Tuning a minibinder against a Flavobacteriales dehydratase

A phenylalanine on an exposed β-strand is the most distinctive residue of this site on 3-hydroxyacyl-ACP dehydratase, a fatty acid synthesis enzyme from Flavobacteriales. Along the same strand lie a cysteine, an isoleucine and several charged residues, with a helix and loops close by. The starting point was a 69-residue minibinder, mutated one position at a time, and each mutant was compared with the best design so far, called the working design. All structures and changes in binding were computed, and none was measured at the bench.

Target sequence: MKNSRSFYQSRGITKTESGIEAELLFDAGHDLYRGHFPNNPITPGVCLIQSLNDLIEGEYQGKQIAEIRKCKFTAIHNPNEVPVVTAKLKVVELEYGIRVSGDVSDSNQTFLKYQATFK

Starting binder sequence: GERVEVEVRRDGDFLVADVRYGGQPVELEAPIAMASRYQTREVFRALAKEPLSEEALEEILRRVEEVLQ

Predicted complex (target, then binder):
Amino acid sequence: MKNSRSFYQSRGITKTESGIEAELLFDAGHDLYRGHFPNNPITPGVCLIQSLNDLIEGEYQGKQIAEIRKCKFTAIHNPNEVPVVTAKLKVVELEYGIRVSGDVSDSNQTFLKYQATFK
Amino acid sequence: GERVEVEVRRDGDFLVADVRYGGQPVELEAPIAMASRYQTREVFRALAKEPLSEEALEEILRRVEEVLQ
Repeated sequence: MKNSRSFYQSRGITKTESGIEAELLFDAGHDLYRGHFPNNPITPGVCLIQSLNDLIEGEYQGKQIAEIRKCKFTAIHNPNEVPVVTAKLKVVELEYGIRVSGDVSDSNQTFLKYQATFK
Repeated sequence: GERVEVEVRRDGDFLVADVRYGGQPVELEAPIAMASRYQTREVFRALAKEPLSEEALEEILRRVEEVLQ
């Protein structure tokens, strides 16, 4: 278990000079999907956002989310159809923080395009 | 900031929003199928640098609902 959230797990976290890549495994059996939506599970957008914020804050110790500048949900994520997605985040260091940009995708489509700053 | 400026439009099957929280621009886009009141409230709370008032959230919701009608 790589974080305190119960709806997903991260694995295969690779941190390089240019950023982070990780797999995110969403639990289609999680209670949140019972109400969102019966027989048609859709990962809430905030859950995707939180998974990326967690990933960055866990790998860049001392940095906390400051601003989200772009949040584009480009496809609906159904964890029964796509239980594993890849987060690919480019990280640029600034004088007093970091700027992060990237996406959450699988081999077929992108689910979220994201840009944020952490300080 | 409690001042929220919102420009929301429909682009095919997508909701597109440009939101400013005291002058800080945020680009938001989502499939209309994700634009429930619950999703909208929680996404805007997550995007806000500072906590949004209920008044600001309800204003955002009204603008989104106008676009979706």

In the starting model, the binder's third strand paired with the target strand, with backbone hydrogen bonds running from binder E27 and E29 to target R69, C71 and F73. The phenylalanine, F73, was surrounded by binder L28, A30, P31, M34 and V43. The binder's first helix lay alongside, bringing Q39 to target H36 and L47 to target I68 and C71.

The first mutation, E29T in the binder's third strand, made predicted binding much weaker. E29 had hydrogen-bonded through its backbone to target C71 and F73 while its side chain rested on K72, and the mutant could not be placed on the target with confidence. Threonine generally suits strands and can make the same backbone bonds, so the cause was unclear. The starting design may have relied on having a long, acidic side chain near that lysine.

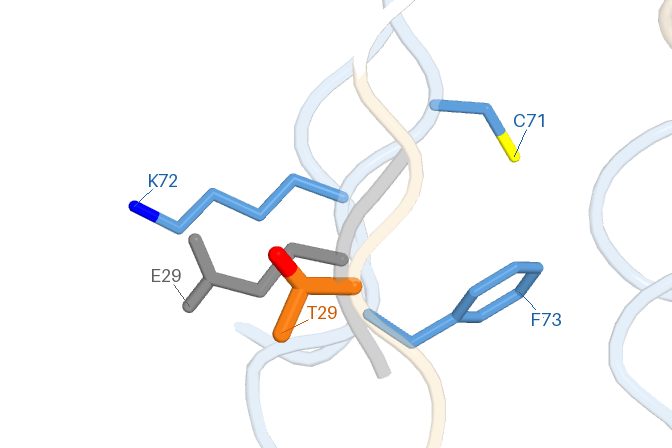
E29T beside target C71, K72 and F73, with the old side chain in gray, the new one in orange and target residues in blue. Only one of the repeated predictions is pictured each time, with dashes for its possible hydrogen bonds; a bond that most other predictions lack is treated as absent in the text.

With E50V, in the loop after the binder's first helix, the modelled interface deteriorated sharply. E50 had made no consistent contact with the target, so no lost interaction explained why the mutant's placement became uncertain. A branched, hydrophobic valine might have disturbed the loop, though that is only a guess.

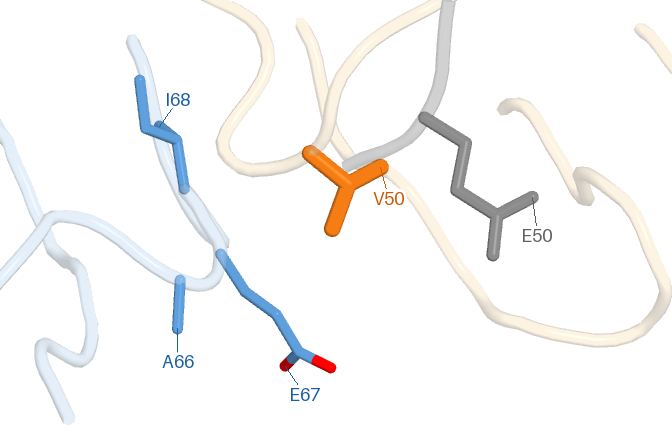
E50V, overlaid on the earlier design's pose, with target A66, E67 and I68.

Reversing the neighboring charge with K49E gave far weaker predicted binding. Binder K49 had lain against target E67 and formed a salt bridge with it, whereas the mutant had no reliable binding mode. A glutamate here would face another glutamate, making repulsion a plausible cause.

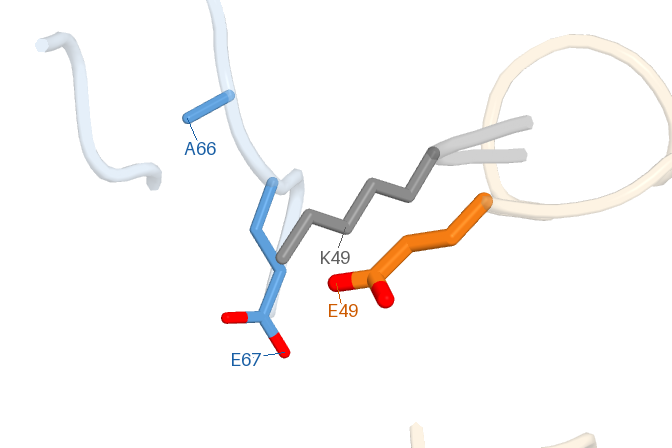
K49E with target A66 and E67.

M34P, in the loop leading into the first helix, caused a large deterioration of the modelled interface. The binder's methionine had covered target F73 and I76, and with proline the prediction settled on no dependable arrangement. Proline has little reach and restricts the backbone, so it may have both uncovered this hydrophobic patch and reshaped the loop.

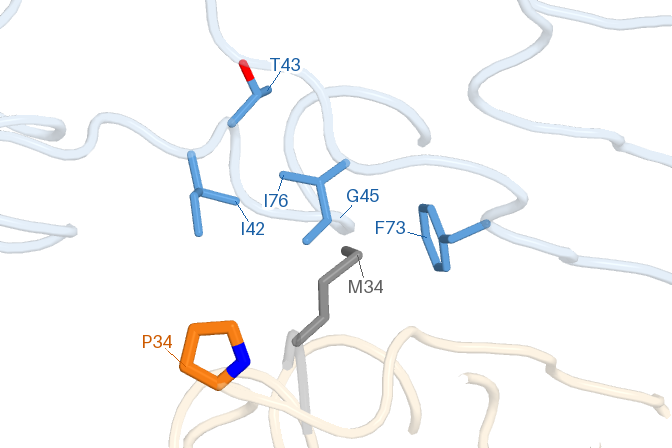
M34P, overlaid on the earlier design's pose, with target I42, T43, G45, F73 and I76.

Predicted binding was also much weaker after E27P. Binder E27 had joined the strands through backbone hydrogen bonds to target R69 and C71, leaned on K70 and K72, and formed a salt bridge with K72. No trustworthy complex emerged for the mutant. Proline lacks both the amide hydrogen used in strand pairing and a negative charge, and either loss could have mattered.

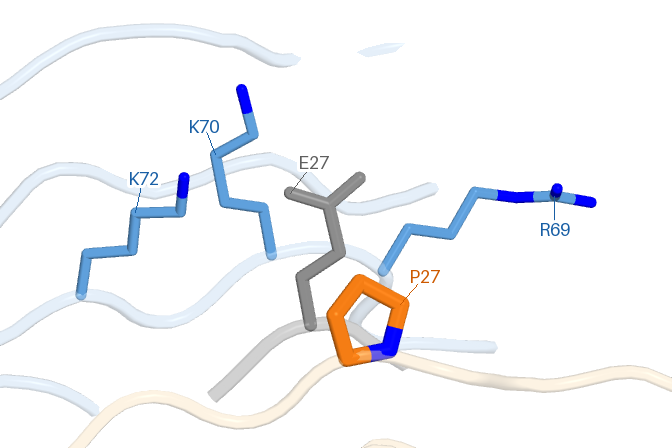
E27P, overlaid on the earlier design's pose, with target R69, K70 and K72.

L28F, one position along the strand, improved the modelled interface greatly. The binder's leucine had touched target C71 and F73, while the phenylalanine packed against F73 alone. Elsewhere, binder Q39 lost its hydrogen bond to the backbone of target G45, and binder V43 lost contact with F73. The gain therefore seemed to come from the quality of the packing, perhaps a good fit between aromatic rings. This mutant became the working design.

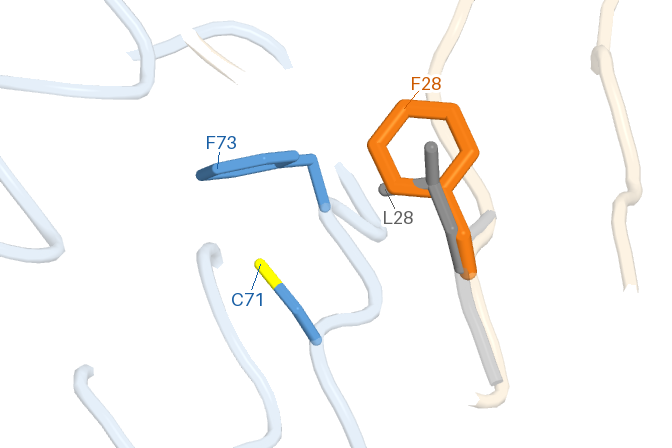
L28F with target C71 and F73.

Shortening the binder's glutamate with E27D left predicted binding essentially unchanged. Aspartate kept the backbone bonds to target R69 and C71, the packing on K70 and K72, and the salt bridge to K72. The Q39 bond to target G45 and the V43 contact with F73 returned, while Q39 stopped packing on target H36. Either acid apparently could reach the lysine, and the working design kept E27.

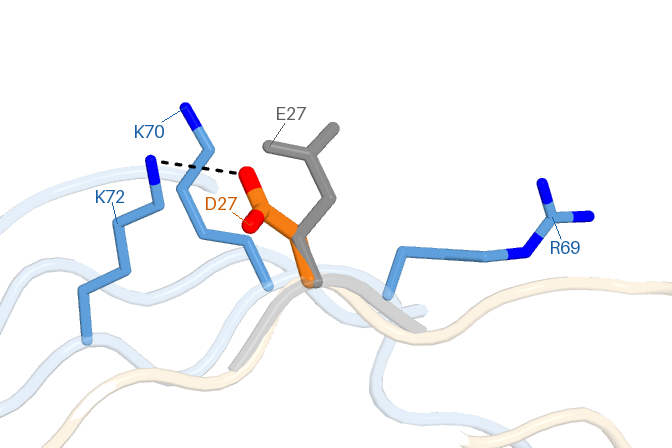
E27D with target R69, K70 and K72.

K49Q made little difference to the modelled interface. The salt bridge to target E67 disappeared, leaving the glutamine only grazing A66 and E67, and binder V43 regained contact with F73. Set beside K49E, this suggested that a positive charge was dispensable and a negative one harmful, although the two mutations were made in different backgrounds. K49 stayed.

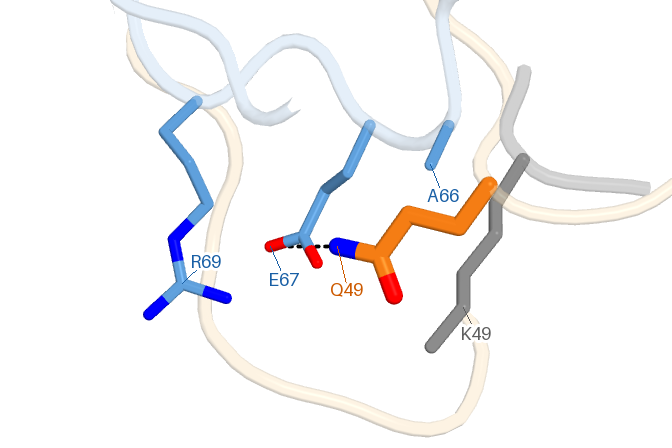
K49Q with target A66, E67 and R69.

With E27N, predicted binding became much weaker. Asparagine preserved the backbone bonds to target R69 and C71 but gave up the packing on K70 and K72 and the salt bridge. Binder Q24 also lost a hydrogen bond it had been making to R69. Because asparagine is nearly the same size as the tolerated aspartate, the comparison pointed to negative charge as the feature that this basic stretch of the target favored.

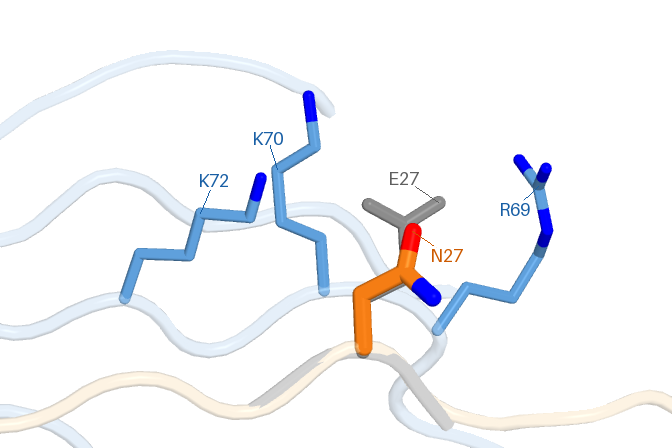
E27N with target R69, K70 and K72.

The modelled interface improved with A30M, near the end of the binder's third strand. Both alanine and methionine touched target F73, but the longer, flexible methionine could presumably fill more of the space beside the ring. Binder Q24 stopped packing on target R69, while the Q39 bond to G45 and the V43 contact with F73 came back. Those had also returned in E27D without benefit, so they were unlikely to be the whole explanation. A30M joined L28F in the working design.

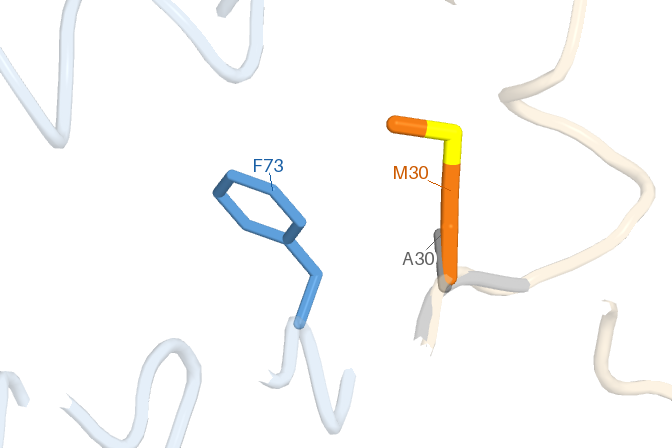
A30M with target F73.

L47R, in the binder's first helix, led to far weaker predicted binding. Leucine had packed on target I68 and C71. Arginine kept I68 and gained a backbone hydrogen bond to it, but lost C71. Binder V43 newly touched target I49 and binder K49 formed a backbone bond to A66, while binder V26, P31 and Q39 lost their packing on I68, A75 and H36, respectively. A charged group in this hydrophobic spot probably shifted the binder, and the new hydrogen bonds did not compensate.

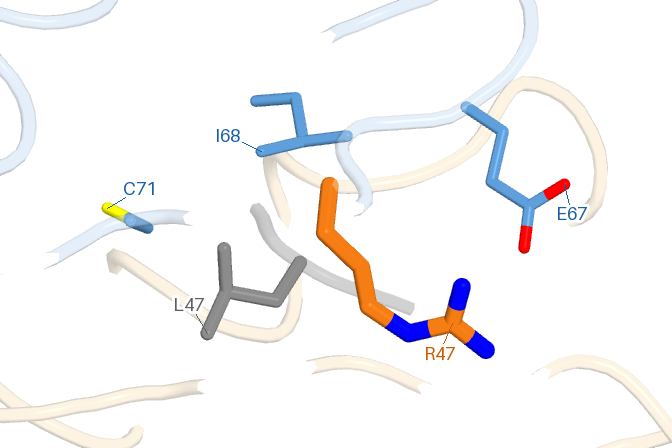
L47R with target E67, I68 and C71.

Predicted binding held steady after E42D, in the same helix. The binder's glutamate had only brushed target V46, and the aspartate packed against it. An acid has little to offer a valine, which may be why the closer contact brought no benefit. The mutation was not kept.

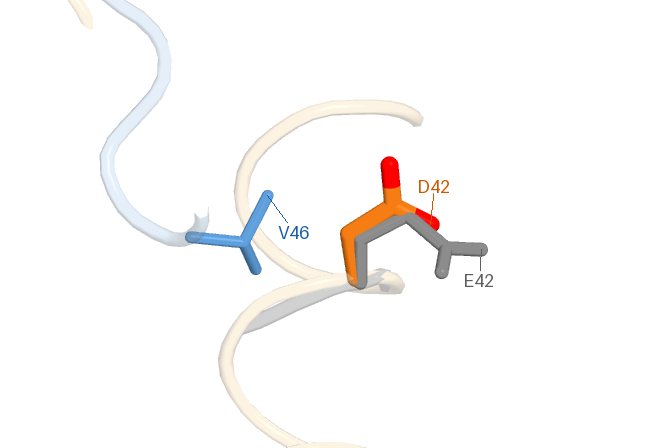
E42D with target V46.

Adding a hydroxyl group with F28Y made the modelled interface deteriorate. Tyrosine packed on target F73 as the binder's phenylalanine had, but binder V26 lost contact with target I68. The hydroxyl may have been awkward to accommodate in nonpolar surroundings, where it gained no hydrogen bond to the target. Of the three residues tried here, phenylalanine fared best.

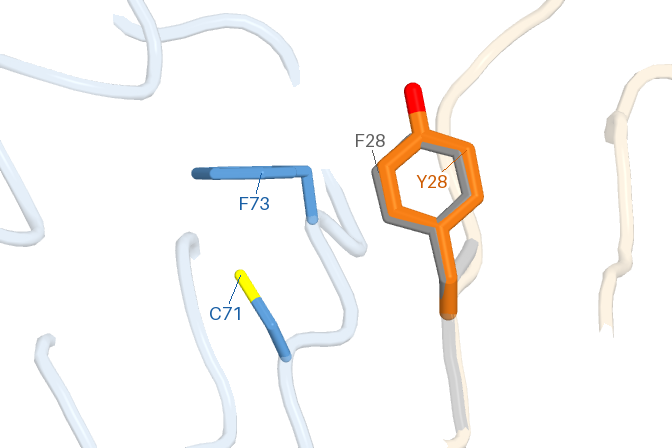
F28Y with target C71 and F73.

Q24K, early in the binder's third strand, had no appreciable effect on predicted binding. Glutamine had made only glancing contact with target E67 and R69, and lysine formed a salt bridge with E67. Salt bridges at the rim of an interface compete with water and often add little, and the nearby positive R69 may have offset this one. Q24 was retained.

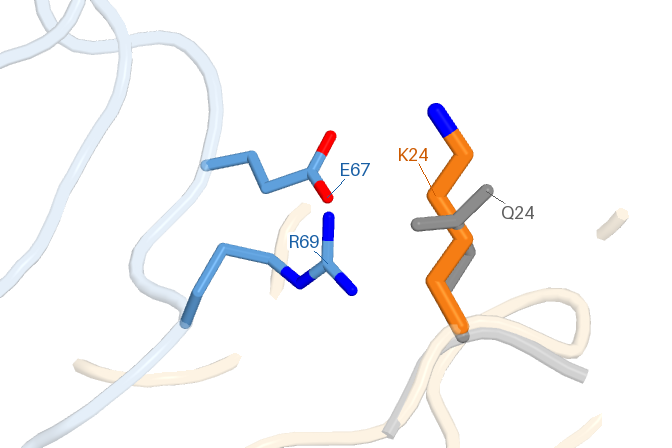
Q24K with target E67 and R69.

Next door, P25A gave stronger predicted binding. The binder's proline had just reached target R69, and alanine was scarcely more engaged with E67, I68 and R69. The clearer change was at binder Q24, which now packed on E67 and hydrogen-bonded to the backbone of I68. Meanwhile, binder V26, E27 and M34 lost packing on I68, K72 and F73, respectively. Removing proline may have let this end of the strand settle more comfortably against the target. P25A was added to the working design.

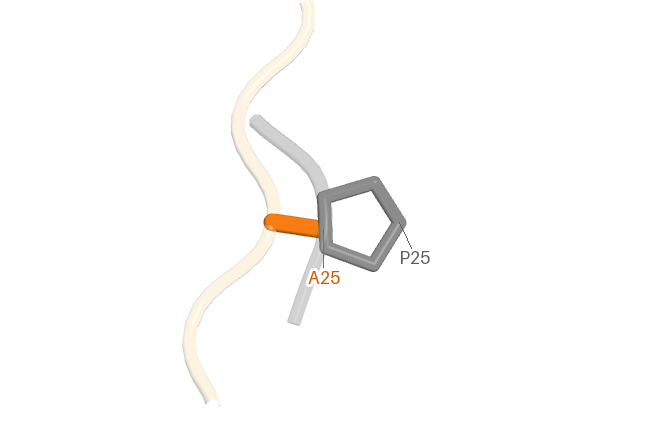
P25A, with no target residue close enough to be drawn.

The modelled interface deteriorated with Q24E. Binder Q24's packing on target E67 and its bond to the I68 backbone gave way to a salt bridge with R69, which also put the new negative charge close to E67. Binder V26 gained packing on I68 and R69, and E27 on K72. Repulsion from E67 and the loss of glutamine's hydrogen bond donor probably outweighed these gains, so Q24 remained.

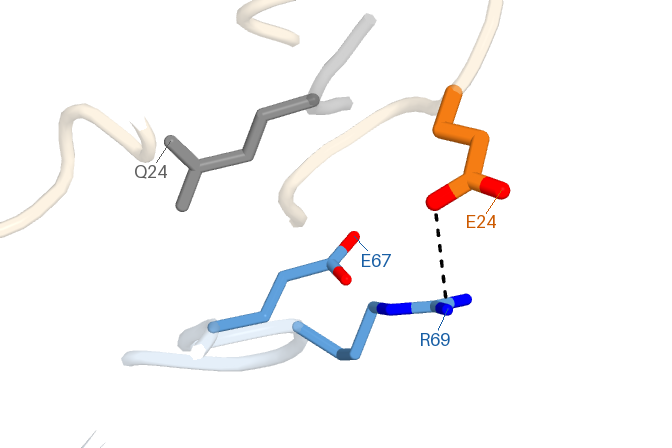
Q24E with target E67 and R69, with the old binder overlaid on the new pose.

E29T, now made in the design carrying P25A, L28F and A30M, left predicted binding about the same. Threonine kept glutamate's backbone bonds to target C71 and F73 and its packing on K72, and the working design stayed as it was. The same mutation had been very damaging in the starting design, which suggests that the improved interface depended less on this side chain. A mutation's effect can change with its background.

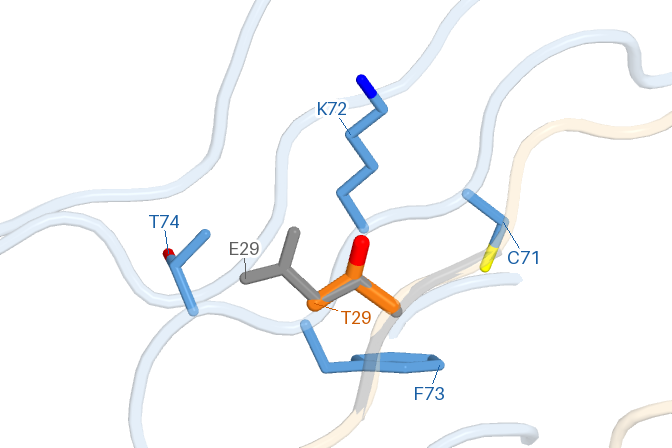
E29T with target C71, K72, F73 and T74.

The best design overall thus carried P25A, L28F and A30M. Its predicted binding was much stronger than that of the starting design, and its interface was modelled with confidence.

Final binder sequence: GERVEVEVRRDGDFLVADVRYGGQAVEFEMPIAMASRYQTREVFRALAKEPLSEEALEEILRRVEEVLQ

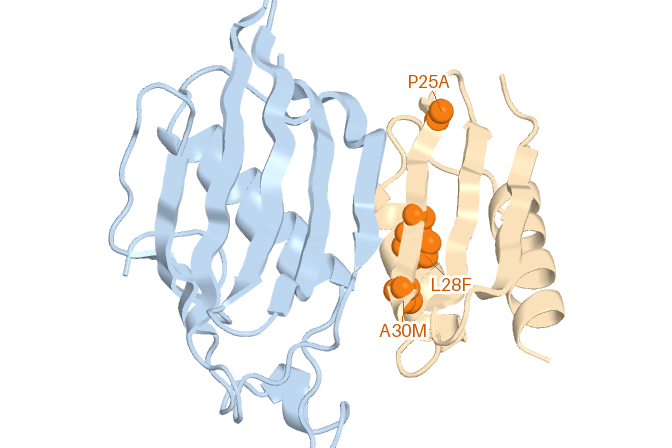
The final complex, with the target in pale blue, the binder in pale orange and the side chains that differ from the start as orange spheres.

For this target, the predictions favor a binder strand that pairs with the backbone of R69, C71 and F73 through positions 27 and 29, with nonpolar side chains gathered around F73. They favor phenylalanine over leucine or tyrosine at binder position 28, methionine over alanine at 30, and leucine over arginine at 47, facing target I49, I68 and C71. Position 27 did best with an acid, long or short, beside target K72, whereas position 29 accepted threonine in the improved design. At the rim, the models favor alanine at 25 and accept glutamine or lysine at 24 and 49. They argue against acids at 24 and 49 near target E67, a neutral amide at 27, proline at 25, 27 or 34, and, for reasons the contacts did not reveal, valine at 50.